The target is a bacterial protein-glutamate O-methyltransferase.

Target sequence: MHEKLHTDRRQSGVKSSGMTSREFSLFSQLIESTTGIRMPESKKLMLESRLKKRLRHHSKSSFREYYDYLISPEGMRNELVSMIDAVTTNKTDFFREAAHFTYLTESVLPSLPEIEIQNSVRVWSAGCSSGEEPYTLAMTLSEYARNCQGFRFSILATDICTDVLKNAKLGIYEEEKIAPIPYELKKRYLLRSKDKSREVVRICPELRSAVTFRRLNFMDDTFEIGTPLRIIFCRNVLIYFDRPTQEILLNKFCRHLLPGGYLFLGHSETLNGLDVPLVQVSSTIYRKPA

Starting minibinder sequence: MSEPEIVEEAIEEVESIQSKLVKILIDNRNTLSDEEMNELASIYRDIVDETDELLDELDKMEAFFYRYNKKNGKGDGEEYFD

Co-folded model of the target and the binder:
Amino acid sequence: MHEKLHTDRRQSGVKSSGMTSREFSLFSQLIESTTGIRMPESKKLMLESRLKKRLRHHSKSSFREYYDYLISPEGMRNELVSMIDAVTTNKTDFFREAAHFTYLTESVLPSLPEIEIQNSVRVWSAGCSSGEEPYTLAMTLSEYARNCQGFRFSILATDICTDVLKNAKLGIYEEEKIAPIPYELKKRYLLRSKDKSREVVRICPELRSAVTFRRLNFMDDTFEIGTPLRIIFCRNVLIYFDRPTQEILLNKFCRHLLPGGYLFLGHSETLNGLDVPLVQVSSTIYRKPA
Amino acid sequence: MSEPEIVEEAIEEVESIQSKLVKILIDNRNTLSDEEMNELASIYRDIVDETDELLDELDKMEAFFYRYNKKNGKGDGEEYFD
């Protein structure tokens, strides 16, 4: 536990651009109420840094003034989403937790009934960020399809952050970002920029067309994602929600999962202690009973 | 429960009230008119101001017992944080 600041006014004569503990609490409450995401005290400096840019954009002189704007009708309509985007951007990588993609191709896909292969396998990348995960899935599934005649798939990729989704749809990445991608996959699925001064690559049109990007807030009452899915990836996202909320979300995921379908969680995530009808089949990998 | 722990619990209860009230604003932002939302937000801001003053006084009470217990060698055998 952090020791609380006393209310002495030892800096009352100095203008401070810092976020007070009361202001941090207000922003944390607003973010959680909107997204379900908890902001622990360890994130205060990050929050302050990201919101300071928003304050300047709107010419607000204090964090409290910005907060008051956010909770006004105009602020909720015009700025709330931008604030959420600024505070929810998270880093990820291509082939993050690579063993999951090995398990997918070696255990999950070969076990699918022939009739499901004929009907296109639907996969959901929940919390897809800037697109590295869904494009990793697209590469992995395309490679499997090269050796399995008739195998077809589609990927739904969702995130709450609209800025990151815009970038994910473009599918353009700096060259250093693609380093984790195996060389053979880079050759097959990536295009280089004609502008040599820009060291960027782009995901090929075939893979980009296999992924549908949508904004989705996990705290919405229902997810409108269409027909049931075979495979859900929800990795390194649940850690931002408390355990009761995780249970609610996981049960919603289960309702969208076909019997025998699979859920992949990140390395630091677990179902232990949650009432969810899923069976662990490998480290951080779960299956819905048939 | 020690006096500082009781005061900390009261602080958490007040913060919980603030959290519940902002949720009302968020949950109704798409169903209320701008005029209705402005009125609700004004009431909420006044409540935040009053509860922040209450939190400031609770902080003083917590600080009193921290100083009192330290001065008297009483019961802060609890581990202090890093």

Every structure here is a prediction, and every effect on binding is computed from those modelled complexes, not measured.

The first variant changes Gln18 to Thr in the binder's first helix, and it ranks lower than the starting design. Both side chains hydrogen bond to the target's Gln29, so the differences lie elsewhere. The binder's Thr51 gains a hydrogen bond to the target's Arg22, and its Asp52 gains salt bridges to Arg22 and Arg64. Meanwhile, binder Asp56 loses its salt bridge to Arg22, Asp34 loses contact with the target's Pro73, and Arg45 with the target's Ile71. Perhaps the shorter threonine holds its bond at the price of a shifted fit. Gln18 stays.

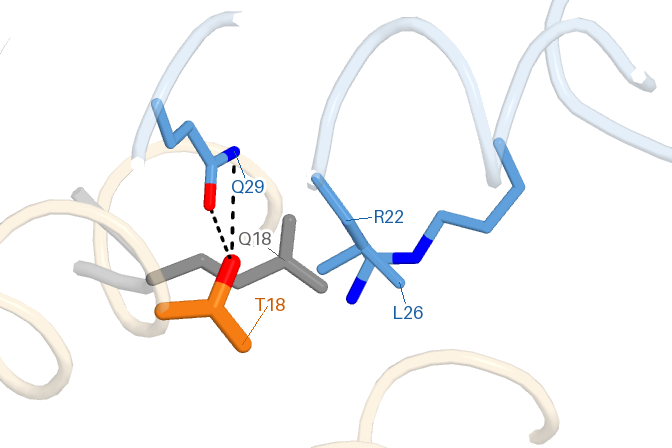
Gln18 to Thr near the target's Arg22, Leu26 and Gln29, with the old side chain in gray, the new one in orange and target residues in blue. Throughout, dashed lines are the polar contacts of just the one model drawn; the text goes by what most predictions agree on, which may be fewer bonds.

Changing Phe81 to Trp, in the binder's tail, is predicted to be harmless but no help. Neither ring makes lasting contact with the target, so the larger one seems to have nothing to offer. The starting design remains the current lead.

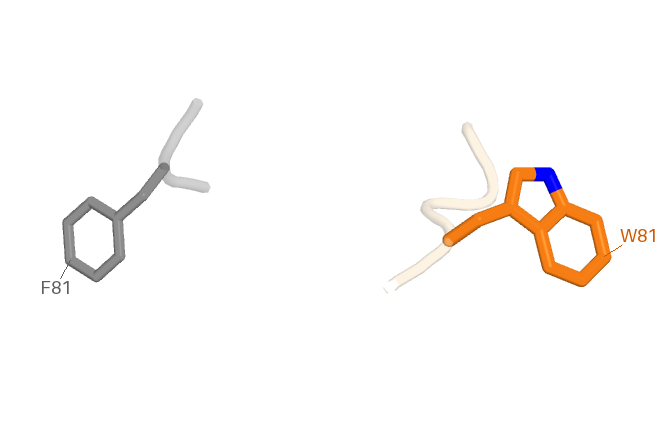
Phe81 to Trp, with the old binder laid onto the new pose and no target residue close enough to draw.

With Arg45 to Glu, in the binder's second helix, the predicted effect is strongly negative. The arginine lies against the target's Asp68 and Ile71, whereas the glutamate variant cannot be placed on the target with confidence. A likely reason is that the replacement puts a negative charge beside the acidic Asp68, while also shortening the side chain that covers Ile71. Arg45 is kept.

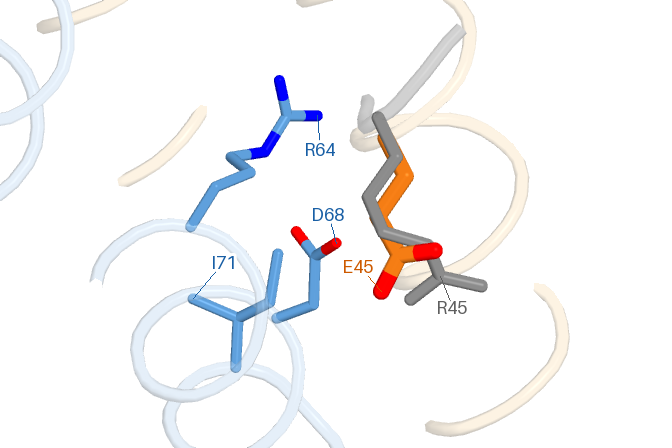
Arg45 to Glu, with the target's Arg64, Asp68 and Ile71.

One residue earlier in that helix, Tyr44 to Asp scores far below the current lead. The tyrosine hydrogen bonds to the target's Tyr67 and nestles against both Tyr67 and Ile71. With aspartate, no reliable binding arrangement emerges. A short, charged side chain probably leaves this greasy surface uncovered and is costly to bury there.

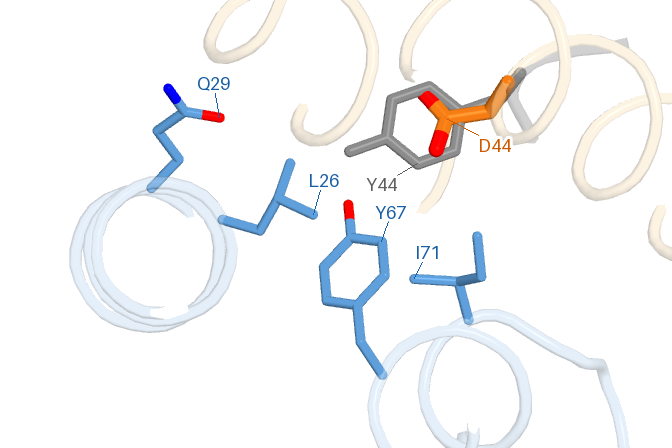
Tyr44 to Asp, with the target's Leu26, Gln29, Tyr67 and Ile71.

Tyr44 to Thr is also far inferior by the score, and again the modelled complex is uncertain. Threonine is uncharged and has a hydroxyl, so charge alone cannot explain both results. It presumably lacks the reach and broad surface that let tyrosine meet the target's Tyr67 and Ile71. The binder keeps Tyr44.

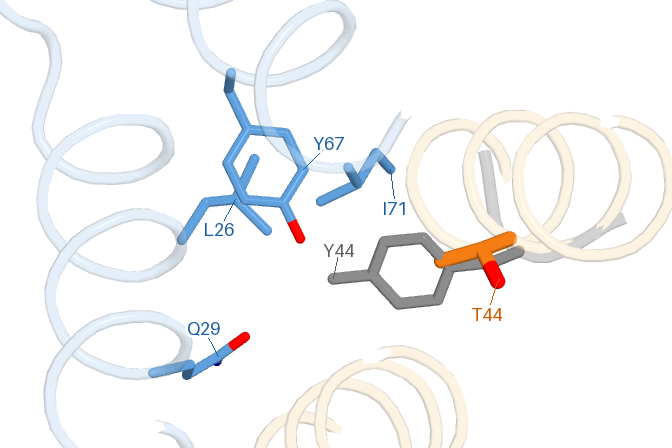
Tyr44 to Thr, with the target's Leu26, Gln29, Tyr67 and Ile71.

Back in the first helix, Ser19 to Tyr ranks higher. The small serine touches only the target's Gln29, while tyrosine keeps that contact and extends to Glu32 and Ser33. The binder's Lys23, a turn along the helix, now meets Ser33 too. Tyrosine seems well suited to this polar stretch, since its ring can cover the side chains while its hydroxyl tolerates water. This variant becomes the current lead.

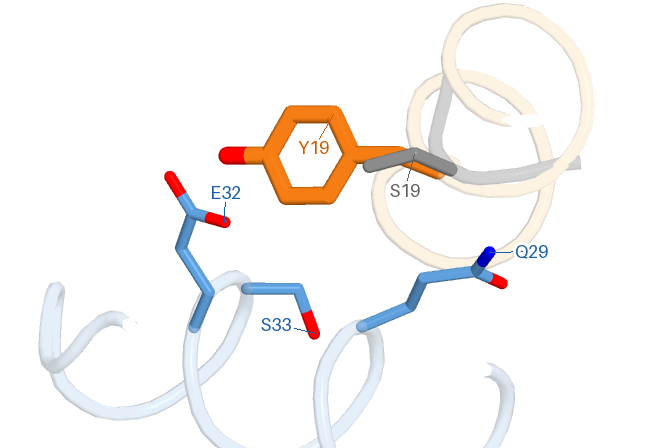
Ser19 to Tyr, with the target's Gln29, Glu32 and Ser33.

On that background, Arg45 to His is predicted to be harmful. Histidine keeps the contacts with the target's Asp68 and Ile71 and even adds a hydrogen bond to Asp68. Elsewhere, a backbone hydrogen bond appears between binder Glu15 and target Gln29, while binder Met37 loses touch with target Pro73. Read alongside the glutamate variant, this suggests that the position prefers a long, positive side chain: mostly neutral histidine does worse, and negative glutamate much worse. The current lead keeps its arginine.

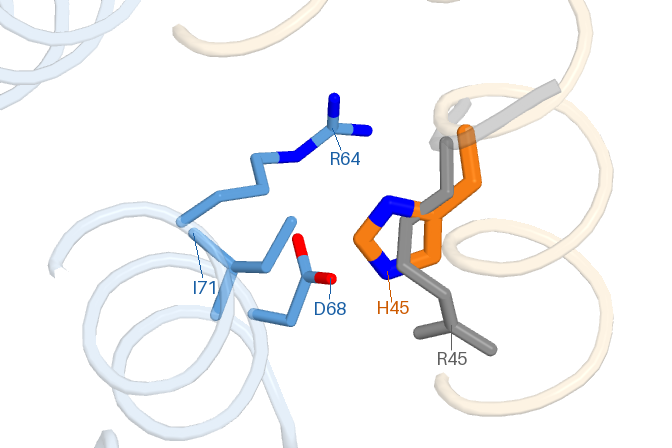
Arg45 to His, with the target's Arg64, Asp68 and Ile71.

The binder's Tyr19 to Trp ranks far lower. Where tyrosine spreads across the target's Gln29, Glu32 and Ser33, tryptophan leaves the prediction without a trustworthy placement for the binder. There are no new contacts to interpret, but the double ring may be too wide for the spot. The gain over serine seems to depend on more than bulk, and Tyr19 stays.

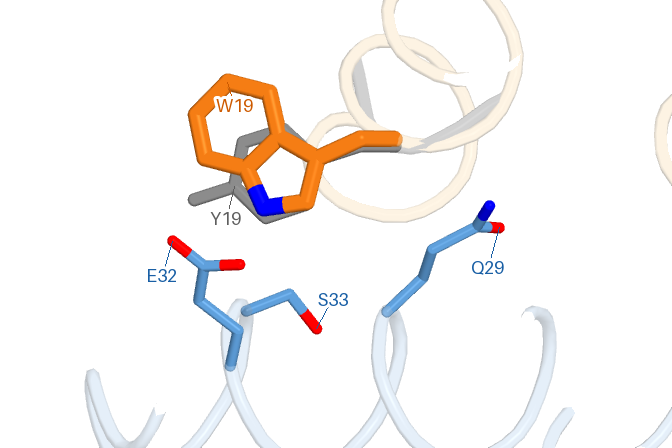
Tyr19 to Trp, with the variant laid onto the earlier design's pose beside the target's Gln29, Glu32 and Ser33.

Glu15 to Gln, also in the first helix, scores level with the current lead. Both side chains only graze the target's Ser25 and Gln29. Removing the charge while keeping the shape appears to matter little at this edge of the interface, and the replacement is not carried forward.

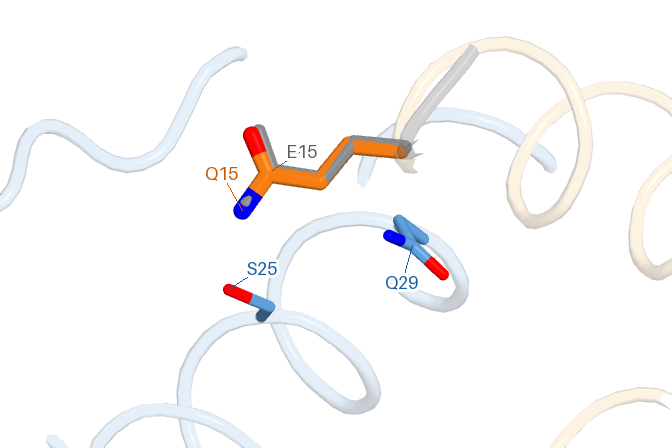
Glu15 to Gln, with the old binder laid onto the new pose near the target's Ser25 and Gln29.

For Glu15 to His, the predicted effect is positive. Histidine brushes the target's Ser25 and Gln29 just as lightly as glutamate does, so the contacts do not explain the gain. Loss of the negative charge is unlikely to be the whole story, because glutamine removes it too. His15 joins Tyr19 in the current lead.

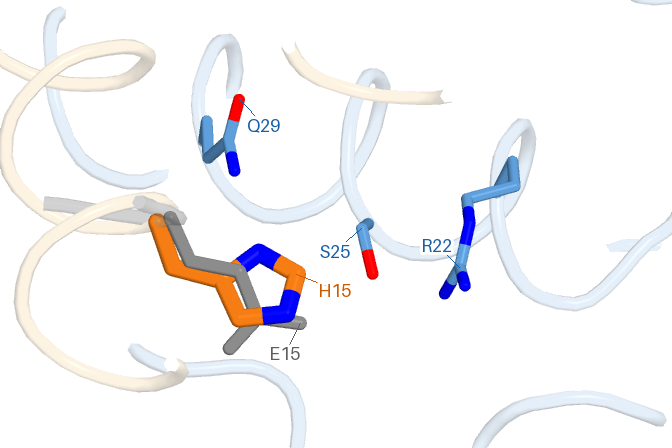
Glu15 to His, with the target's Arg22, Ser25 and Gln29.

The next variant combines Asn30 to Phe, in the loop between the binder's helices, with Glu78 to Asp and Tyr80 to Phe in its tail. It is superior by the score. None of these positions holds a steady contact with the target before or after, so the interface offers no explanation. Since the replacements arrive together, none can be credited individually. All three pass into the current lead.

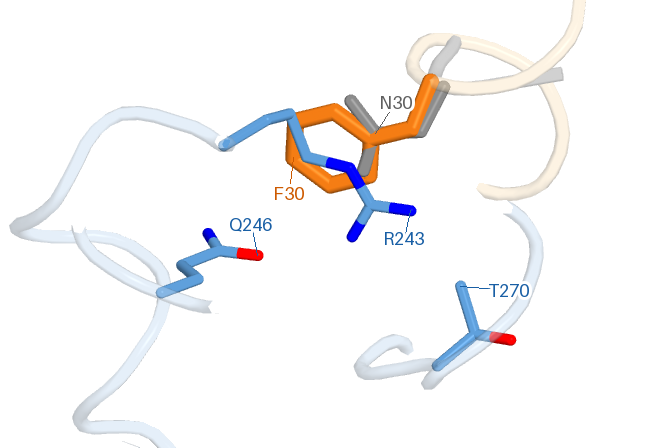
Asn30 to Phe, with the old binder laid onto the new pose and the target's Arg243, Gln246 and Thr270 drawn.

Returning to the second helix, Tyr44 to Trp is predicted to be very harmful. Tryptophan still hydrogen bonds to the target's Tyr67 and touches Ile71, but it loses tyrosine's snug fit against Tyr67. The binder's Val22 also parts from the target's Gln29. New contacts do form: binder Arg29 makes hydrogen bonds involving backbone atoms with target Met76 and Arg77, and binder Phe30 leans on Arg77. These do not make up the difference, which suggests that ring shape matters at position 44 even when a hydrogen bond survives. The variant is set aside.

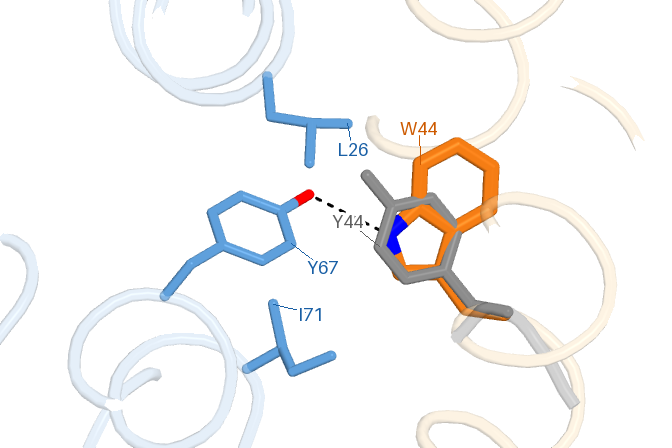
Tyr44 to Trp, with the target's Leu26, Tyr67 and Ile71.

Tyr44 to Phe likewise scores far below the current lead. This replacement removes only the hydroxyl, so the ring still rests against the target's Tyr67 and Ile71, but the hydrogen bond to Tyr67 is gone. Binder Arg29 again gains bonds to target Met76 and Arg77, and binder His15 gains a backbone hydrogen bond to target Gln29, without rescuing the result. The inference from all the variants here is that the site needs both a well-fitting ring and a hydrogen bond. Tyrosine supplies both and is retained.

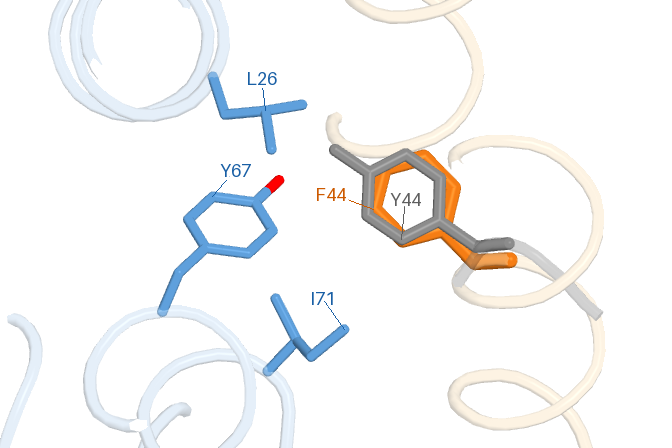
Tyr44 to Phe, with the target's Leu26, Tyr67 and Ile71.

In the binder's first helix, Leu25 to Glu ranks much lower. Leucine sits against the target's Ile71 and Met76, and with glutamate the model no longer settles on a convincing complex. Those nonpolar neighbors have little to offer a carboxylate that gives up its surrounding water, which probably accounts for the drop. Leu25 stays.

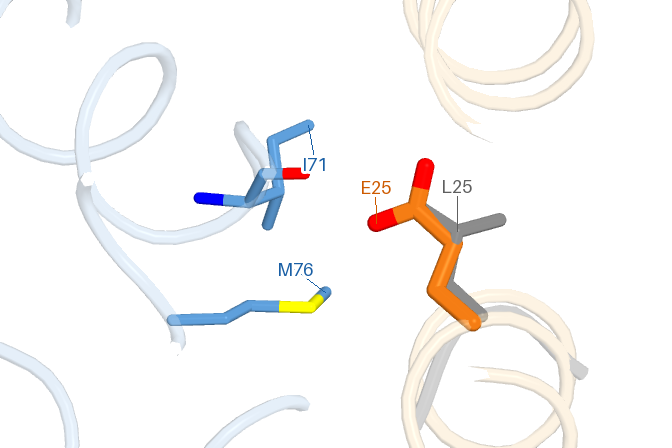
Leu25 to Glu, with the variant laid onto the earlier design's pose beside the target's Ile71 and Met76.

The best design overall carries Glu15 to His, Ser19 to Tyr, Asn30 to Phe, Glu78 to Asp and Tyr80 to Phe. It ranks far higher than the starting design, and its interface is predicted with confidence.

Final sequence: MSEPEIVEEAIEEVHSIQYKLVKILIDNRFTLSDEEMNELASIYRDIVDETDELLDELDKMEAFFYRYNKKNGKGDGDEFFD

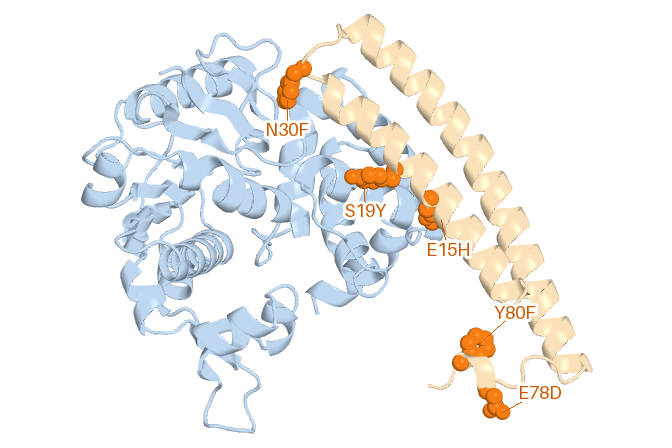
The whole final complex, with the target in pale blue, the binder in pale orange and the side chains that differ from the start as orange spheres.

The predictions favor a binder that covers the target's nonpolar patch with closely fitting side chains. Tyr44 supplies a ring and a hydroxyl for the target's Tyr67 and Ile71, Leu25 a hydrocarbon surface for Ile71 and Met76, and Arg45 length and positive charge beside Asp68 and Ile71. Along the polar edge, they favor Gln18 facing the target's Gln29 and Tyr19 spanning Gln29, Glu32 and Ser33. His15 and the combined loop and tail replacements are also favored, for reasons the contacts leave open.

Other binder positions support the modelled interface but were never varied. Val22, Ile26 and Val48 cover the target's Leu30 and Leu26, and Met37 meets Pro73 and Met76. Acidic residues pair with the target's arginines: Asp34 with Arg77, Asp49 with Arg64, and Asp56 and Asp59 with Arg22.

The predictions argue against acidic side chains at binder positions 25, 44 and 45, against shorter ones at 18 and 45, and against tryptophan at 19. At position 44, they disfavor every substitute tried for tyrosine, even the aromatic ones.